# Mutating a minibinder against a YdhG-like protein

The target is a YdhG-like domain-containing protein from Trueperella. Its site spans strands and loops, with hydrophobic residues alongside positively charged ones.

Target sequence: MEAQTRLDPCEVVDRFPAELQADARALYGLLKSVTGHEAVMWGPSVIGFGEKVPVCVDESSPDGFEIGFSRRGTKLVLVLRRYSEYYAPILARLGSVPFGRNAIVLPAFDELDESVLRELIETAWEDRTRAD

Starting binder, a helical design of 69 residues: SYREEAENALALHSPDFVMLPWQKYGYNLAQAESIIDEAFELNVDKPKSPEELIEMTEESIKEIAEARQ

The two are predicted to dock like this:
């Protein structure tokens, strides 16, 4: 992940495929609600939330935001600071969602339990300040 | 299916994949996504592991980005 840019996250979402815009705005609102931060663009594509915090974990950890999302085609991708496997029990309740090291492909919001998604986001946000 | 799994693998890597054409070569987001789409389609046709697919797609992104300069 790269430095902040001056792109407007709202304008970026407005350019998403129409079928994703409701889900993207719901995810945006959920992230804003949980984090208490406004979104900032990181690089050209990542809508990120939270202040940059020095990280002593490893070189592959995202820099610059604590949690965010991006789009690929008609898929929303949640991007986390910690390894996705750390949240495996919550991910299992979210569904059999594809996940990588620091990213999760979200299903359409009408196919998931939004309360489980909120729990995932809250857990990842709460973990941001814990010493390991 | 193979195609769906390949698309998910691409999605999981796409935040990082867009950085190369955008940052190194100066393409805007739409141009960067077009490059990634072409690179993916060149490599997805022959079934391969997700790891191999991602490696080959990354190399194709570099090649296409340079060719379009």
């Amino acid at each position: 992940m790269e430095a902040q840019t001056r792109l407007d996250p709202c304008e970026v979402v407005d350019r998403f495929p129409a079928e994703l815009q409701a889900d993207a705005r719901a995810l945006y609102g959920l992230l804003k609600s949980v984090t208490g931060h406004e979104a900032v663009m990181w690089g050209p594509s990542v809508i990120g939330f939270g202040e940059k915090v020095p990280v002593c974990v490893d070189e592959s950890s995202p820099d610059g935001f604590e949690i965010g999302f991006s789009r690929r085609g008609t898929k929303l991708v949640l991007v986390l600071r910690r390894y996705s496997e750390y949240y495996a029990p919550i991910l299992a309740r979210l569904g059999s969602v594809p996940f990588g090291r620091n990213a999760i492909v979200l299903p359409a919001f009408d196919e998931l339990d939004e309360s489980v998604l909120r729990e995932l986001i809250e857990t990842a946000w709460e973990d941001r300040t814990r010493a390991d | 299916s193979y195609r769906e799994e390949a698309e998910n693998a691409l999605a999981l890597h796409s935040p990082d994949f867009v950085m190369l054409p955008w940052q190194k070569y100066g393409y805007n987001l739409a141009q960067a996504e077009s490059i990634i789409d072409e690179a993916f389609e060149l490599n997805v046709d022959k079934p391969k592991s997700p790891e191999e697919l991602i490696e080959m797609t990354e190399e194709s992104i570099k090649e296409i980005a340079e060719a379009r300069q």

All structures and outcomes here are computed, not measured, and come from assessing the interface in predicted complexes. Each trial mutates the parent, the best design so far, and only a mutation that improves on it is carried forward.

## 1. Leucine 12 to methionine

Q: Would changing leucine 12 to methionine make a stronger or a weaker candidate for binding?

A: Much weaker, the prediction suggests. In the binder's first helix, Leu12 nestles against the target's Pro98, Phe99, Ala103, Ile104 and Val105. The variant cannot be placed reliably, so this hydrophobic patch may prefer a branched side chain to a longer, flexible one.

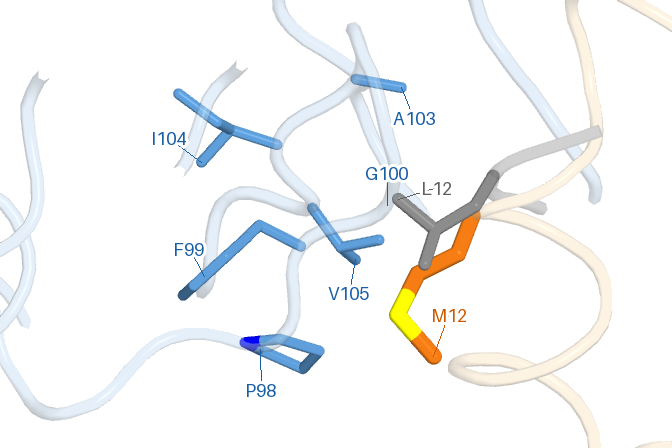
Leucine 12 (gray) to methionine (orange), with target Pro98, Phe99, Gly100, Ala103, Ile104 and Val105 in blue. In every panel, a dashed line is a polar contact in that particular model; a bond that most other predictions lack is treated as absent in the text.

## 2. Isoleucine 36 to lysine

Q: What's the likely effect of isoleucine 36 to lysine?

A: A large predicted loss in binding. Ile36, in the binder's second helix, only grazes target Arg72, yet lysine leaves the binding mode uncertain. Repulsion between the two positive charges is a plausible cause.

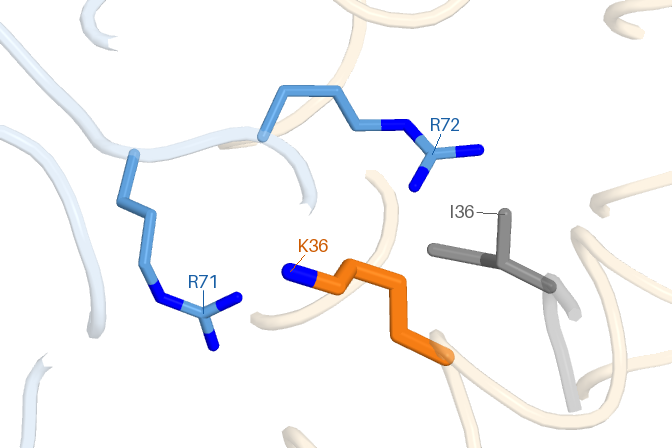
Isoleucine 36 to lysine, with target Arg71 and Arg72.

## 3. Alanine 11 to leucine

Q: Does the alanine 11 to leucine variant lose affinity?

A: Yes, predicted affinity falls sharply. Ala11, in the binder's first helix, lies against target Arg72. With leucine no dependable arrangement emerges, perhaps because there is little room for extra bulk.

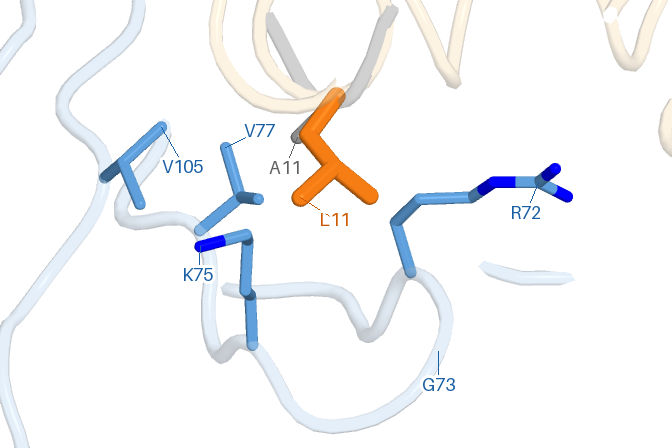
Alanine 11 to leucine, overlaid on the parent's pose, with target Arg72, Lys75, Val77 and Val105.

## 4. Asparagine 8 to serine

Q: Compared with the parent, does asparagine 8 to serine improve binding?

A: No, modelled binding declines greatly. From the binder's first helix, Asn8 hydrogen bonds to target Lys75 and touches Pro98. The variant's placement is unreliable; serine is polar too, but may be too short to reach these partners.

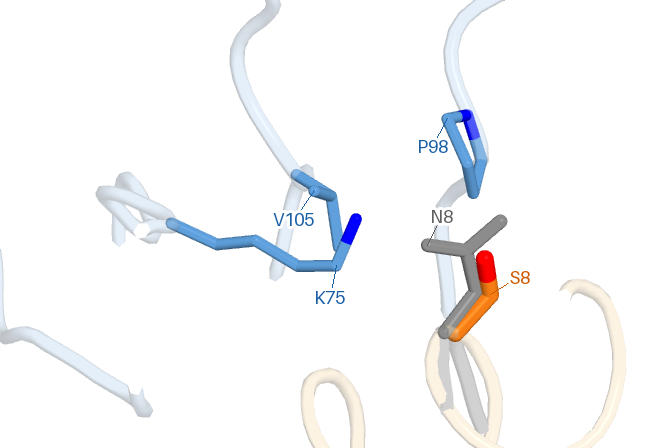
Asparagine 8 to serine, overlaid on the parent's pose, with target Lys75, Pro98 and Val105.

## 5. Aspartate 37 to lysine

Q: Would aspartate 37 to lysine give a stronger or a weaker candidate?

A: Far weaker, by prediction. Asp37, in the binder's second helix, forms a salt bridge with target Arg72. Reversing the charge probably turns attraction into repulsion, and no convincing complex results.

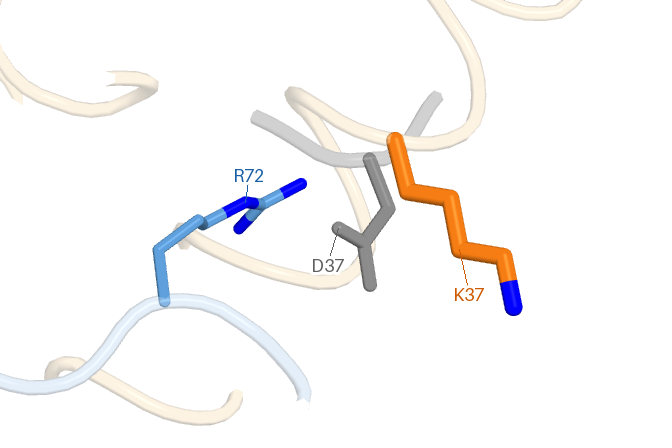
Aspartate 37 to lysine, overlaid on the parent's pose, with target Arg72.

## 6. Glutamate 33 to lysine

Q: What's the likely effect of glutamate 33 to lysine?

A: A steep loss in computed binding. Binder Glu33, a helical turn from Asp37, makes a salt bridge with target Arg71. Lysine cannot pair with arginine this way, which likely explains why the variant's docking is in doubt.

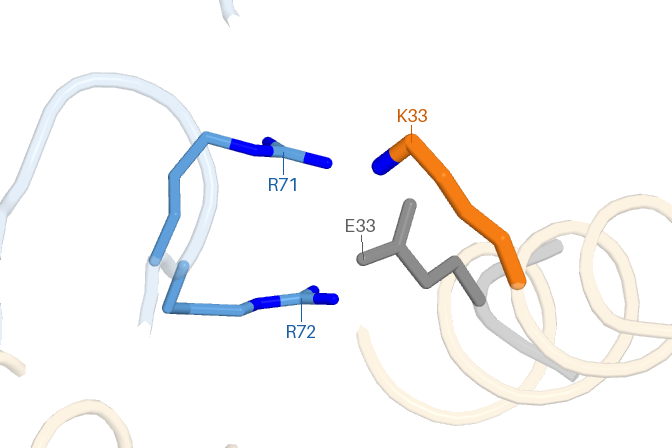
Glutamate 33 to lysine, overlaid on the parent's pose, with target Arg71 and Arg72.

## 7. Glutamine 23 to isoleucine

Q: Does the glutamine 23 to isoleucine variant lose affinity?

A: Yes, a large loss is predicted. Gln23, late in the binder's first helix, rests against target Glu2 and hydrogen bonds to it. The variant has no trustworthy placement, suggesting that a hydrophobic side chain suits this polar setting poorly.

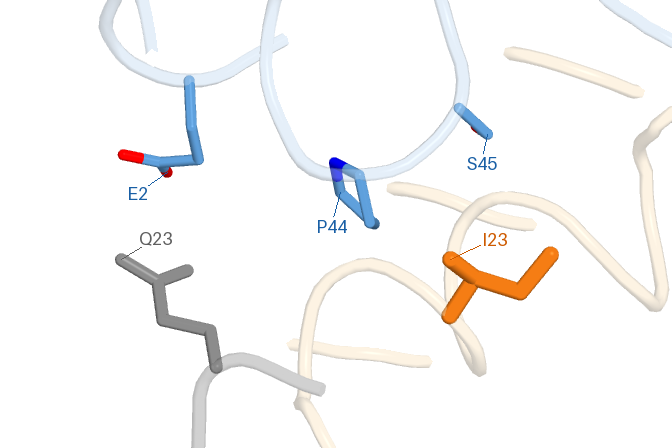
Glutamine 23 to isoleucine, overlaid on the parent's pose, with target Glu2, Pro44 and Ser45.

## 8. Alanine 11 to methionine

Q: Against the parent, does alanine 11 to methionine improve binding?

A: No, predicted binding drops heavily. Binder Ala11 meets target Arg72, whereas the methionine variant finds no clear fit. Since flexible methionine and branched leucine both fare badly, size is the likely problem.

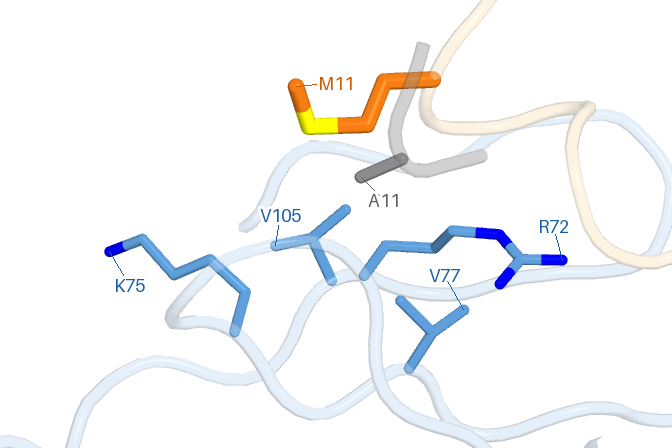
Alanine 11 to methionine, with target Arg72, Lys75, Val77 and Val105.

## 9. Serine 14 to asparagine

Q: Would serine 14 to asparagine make a stronger or a weaker candidate?

A: Weaker, as modelled. Ser14, in the binder's first helix, also sits against target Arg72. Asparagine keeps the polarity but may crowd this spot, and the binder's position becomes uncertain.

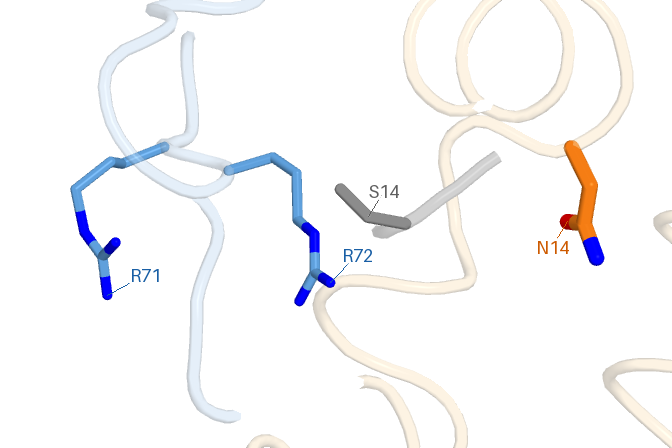
Serine 14 to asparagine, overlaid on the parent's pose, with target Arg71 and Arg72.

## 10. Proline 50 to phenylalanine

Q: What's the likely effect of proline 50 to phenylalanine?

A: A large predicted gain in binding, and this variant becomes the parent. Position 50 lies in the binder's third helix, where neither residue keeps consistent contact with the target. Contacts do not explain the gain; an effect on the binder's own fold is possible.

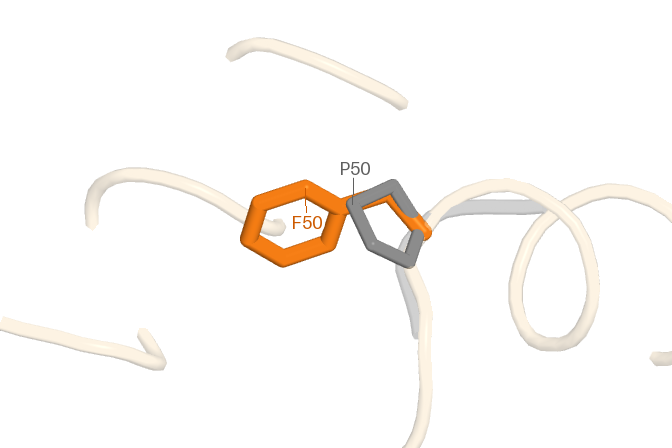
Proline 50 to phenylalanine, with no target residue near enough to show.

## 11. Proline 15 to valine

Q: Does the proline 15 to valine variant lose affinity?

A: No, it gains predicted affinity, and Val15 joins Phe50 in the parent. Binder Pro15 only brushes target Glu2, Ser45, Val46, Ser70 and Val79, while valine settles against Val46. This hydrophobic contact may help, as may restoring a backbone hydrogen-bond donor within the first helix.

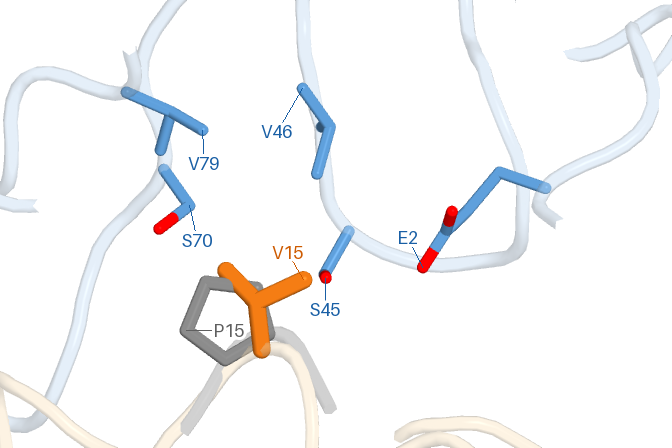
Proline 15 to valine, with target Glu2, Ser45, Val46, Ser70 and Val79.

## 12. Serine 14 to aspartate

Q: Compared with the parent, does serine 14 to aspartate improve binding?

A: No, computed binding declines sharply. Binder Ser14 touches target Arg72, but despite its complementary charge, aspartate yields no reliable complex. Together with the asparagine result, this suggests that smallness matters here more than charge.

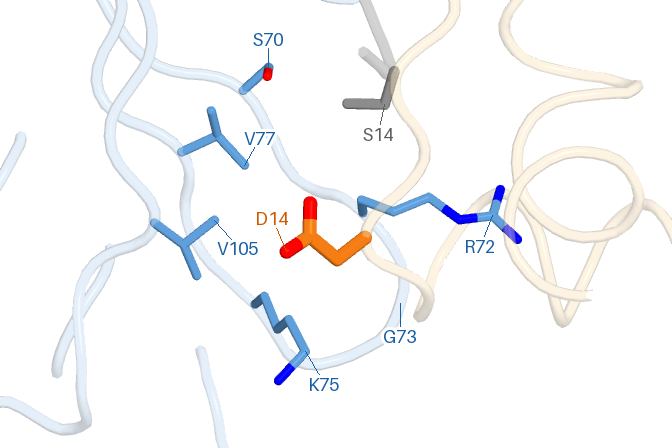
Serine 14 to aspartate, overlaid on the parent's pose, with target Ser70, Arg72, Lys75 and Val77.

## 13. Leucine 12 to arginine

Q: Would leucine 12 to arginine give a stronger or a weaker candidate?

A: Much weaker, it is predicted. Binder Leu12 covers the same target patch as before, now including Gly100. Arginine leaves the docking unresolved, probably because a long, charged side chain is costly to bury on a hydrophobic surface.

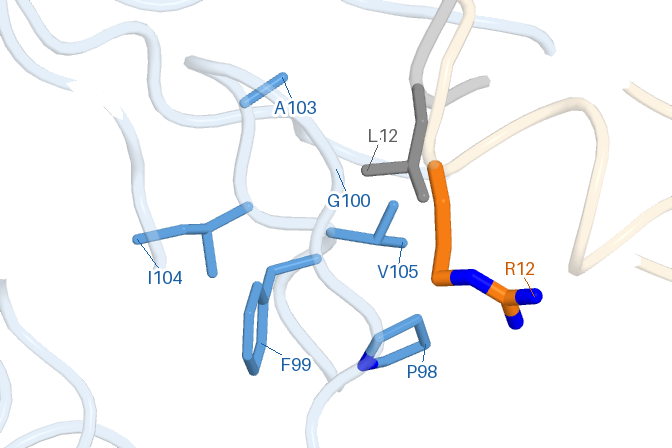
Leucine 12 to arginine, with target Pro98, Phe99, Gly100, Ala103, Ile104 and Val105.

## 14. Aspartate 37 to phenylalanine

Q: What's the likely effect of aspartate 37 to phenylalanine?

A: A major loss in modelled binding. The salt bridge to target Arg72 is removed, and the binder cannot be positioned with confidence. As both neutral and positive replacements do poorly, the negative charge itself appears important.

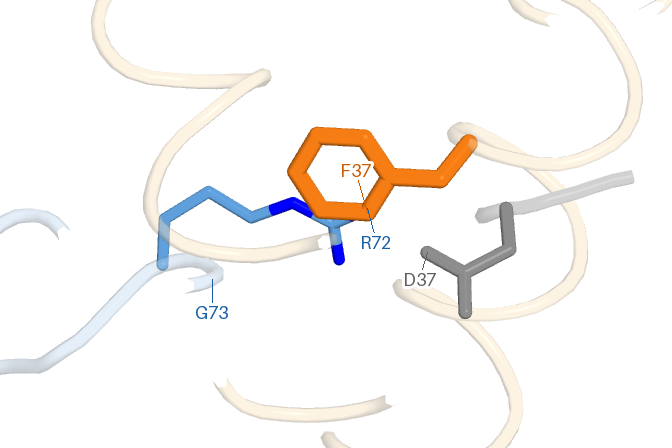
Aspartate 37 to phenylalanine, overlaid on the parent's pose, with target Arg72 and Gly73.

## 15. Asparagine 8 to tryptophan

Q: Does the asparagine 8 to tryptophan variant lose affinity?

A: Yes, expected affinity falls greatly. Binder Asn8 still hydrogen bonds to target Lys75 beside Pro98, while the variant has no well-defined fit. Smaller serine and bulkier tryptophan both lose, suggesting that asparagine's reach and amide group suit this position.

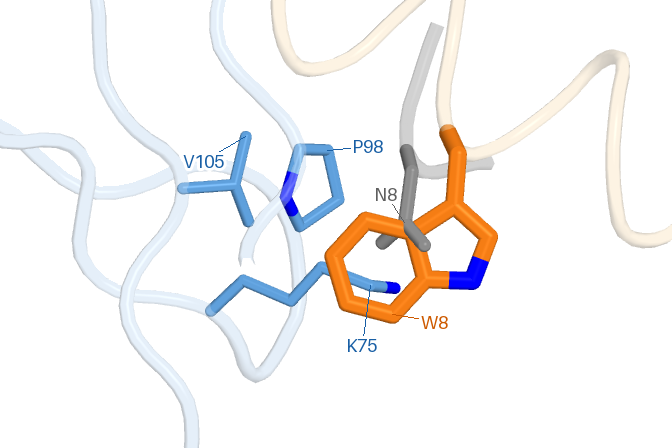
Asparagine 8 to tryptophan, with target Lys75, Pro98 and Val105.

## 16. Glutamine 23 to glutamate

Q: Against the parent, does glutamine 23 to glutamate improve binding?

A: Yes, predicted binding improves, and the mutation is kept. In this parent, Gln23 no longer bonds to target Glu2 and merely skims Met1. Glu23 makes no lasting target contact, while binder Trp22 trades target Thr5 for Gln4. These contacts do not clearly explain the gain. Unlike isoleucine, glutamate keeps the position polar, and its charge may complement the basic site from a distance.

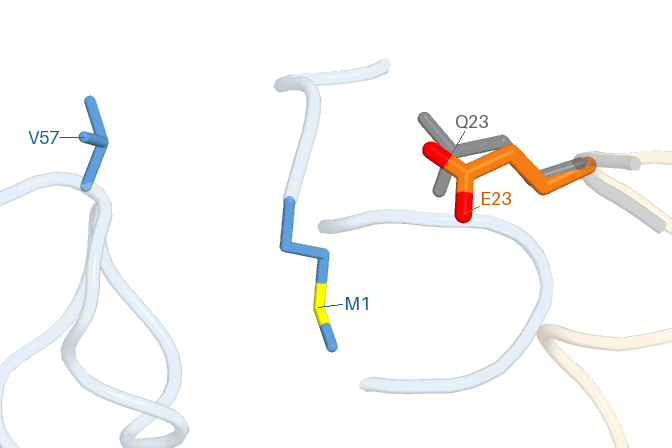
Glutamine 23 to glutamate, with target Met1 and Val57.

## 17. Leucine 10 to lysine

Q: Would leucine 10 to lysine make a stronger or a weaker candidate?

A: Far weaker, according to the prediction. Leu10, in the binder's first helix, leans on target Arg72. Lysine makes the binding mode doubtful, plausibly by replacing a nonpolar contact with a repelling charge.

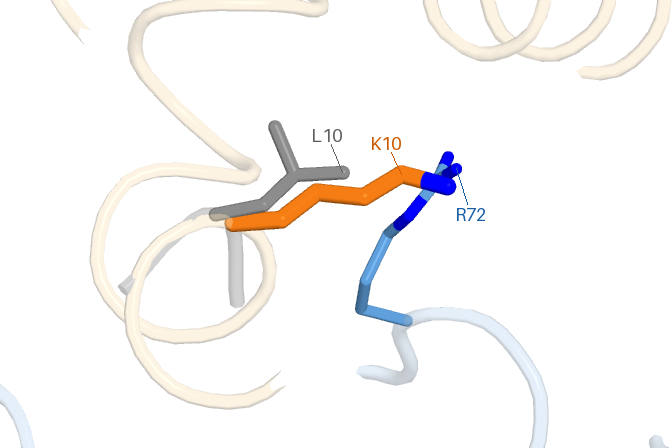
Leucine 10 to lysine, overlaid on the parent's pose, with target Arg72.

## The best design and what the target wants

The best design comes from trial 16 and combines proline 50 to phenylalanine, proline 15 to valine and glutamine 23 to glutamate. It is predicted to bind far better than the start, with a confidently modelled interface.

Final sequence: SYREEAENALALHSVDFVMLPWEKYGYNLAQAESIIDEAFELNVDKPKSFEELIEMTEESIKEIAEARQ

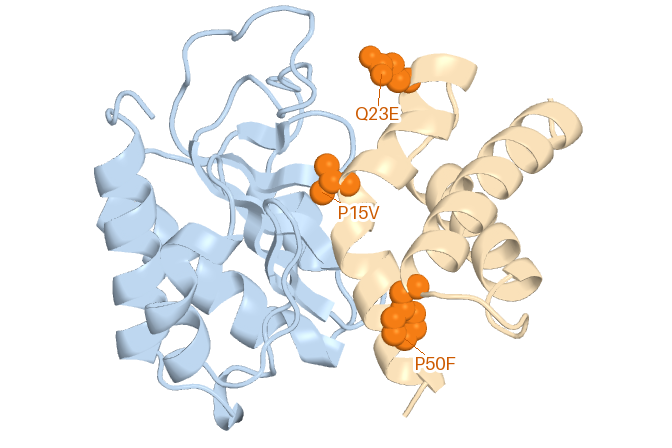
The final complex, with the target pale blue, the binder pale orange and the mutated side chains as orange spheres.

The predictions favor a first helix that sets Leu12 on the target's hydrophobic patch around Phe99 and Val105, and offers Asn8 to target Lys75. Valine is preferred to proline at binder position 15, against target Val46. Binder Val18, Met19 and Trp22 gather around target Pro44, though none is tested by mutation.

Target Arg72 is a hub, met by binder Leu10, Ala11, Ser14 and Asp37. The predictions favor a nonpolar side chain at 10, small ones at 11 and 14, and acids at 33 and 37 to pair with target Arg71 and Arg72. Binder Glu23 and Phe50 are also favored, apparently for indirect reasons.

They argue against positive charges near those arginines, extra bulk at binder positions 11 and 14, isoleucine at 23, and replacing Asn8 or Leu12 with side chains of different reach or shape.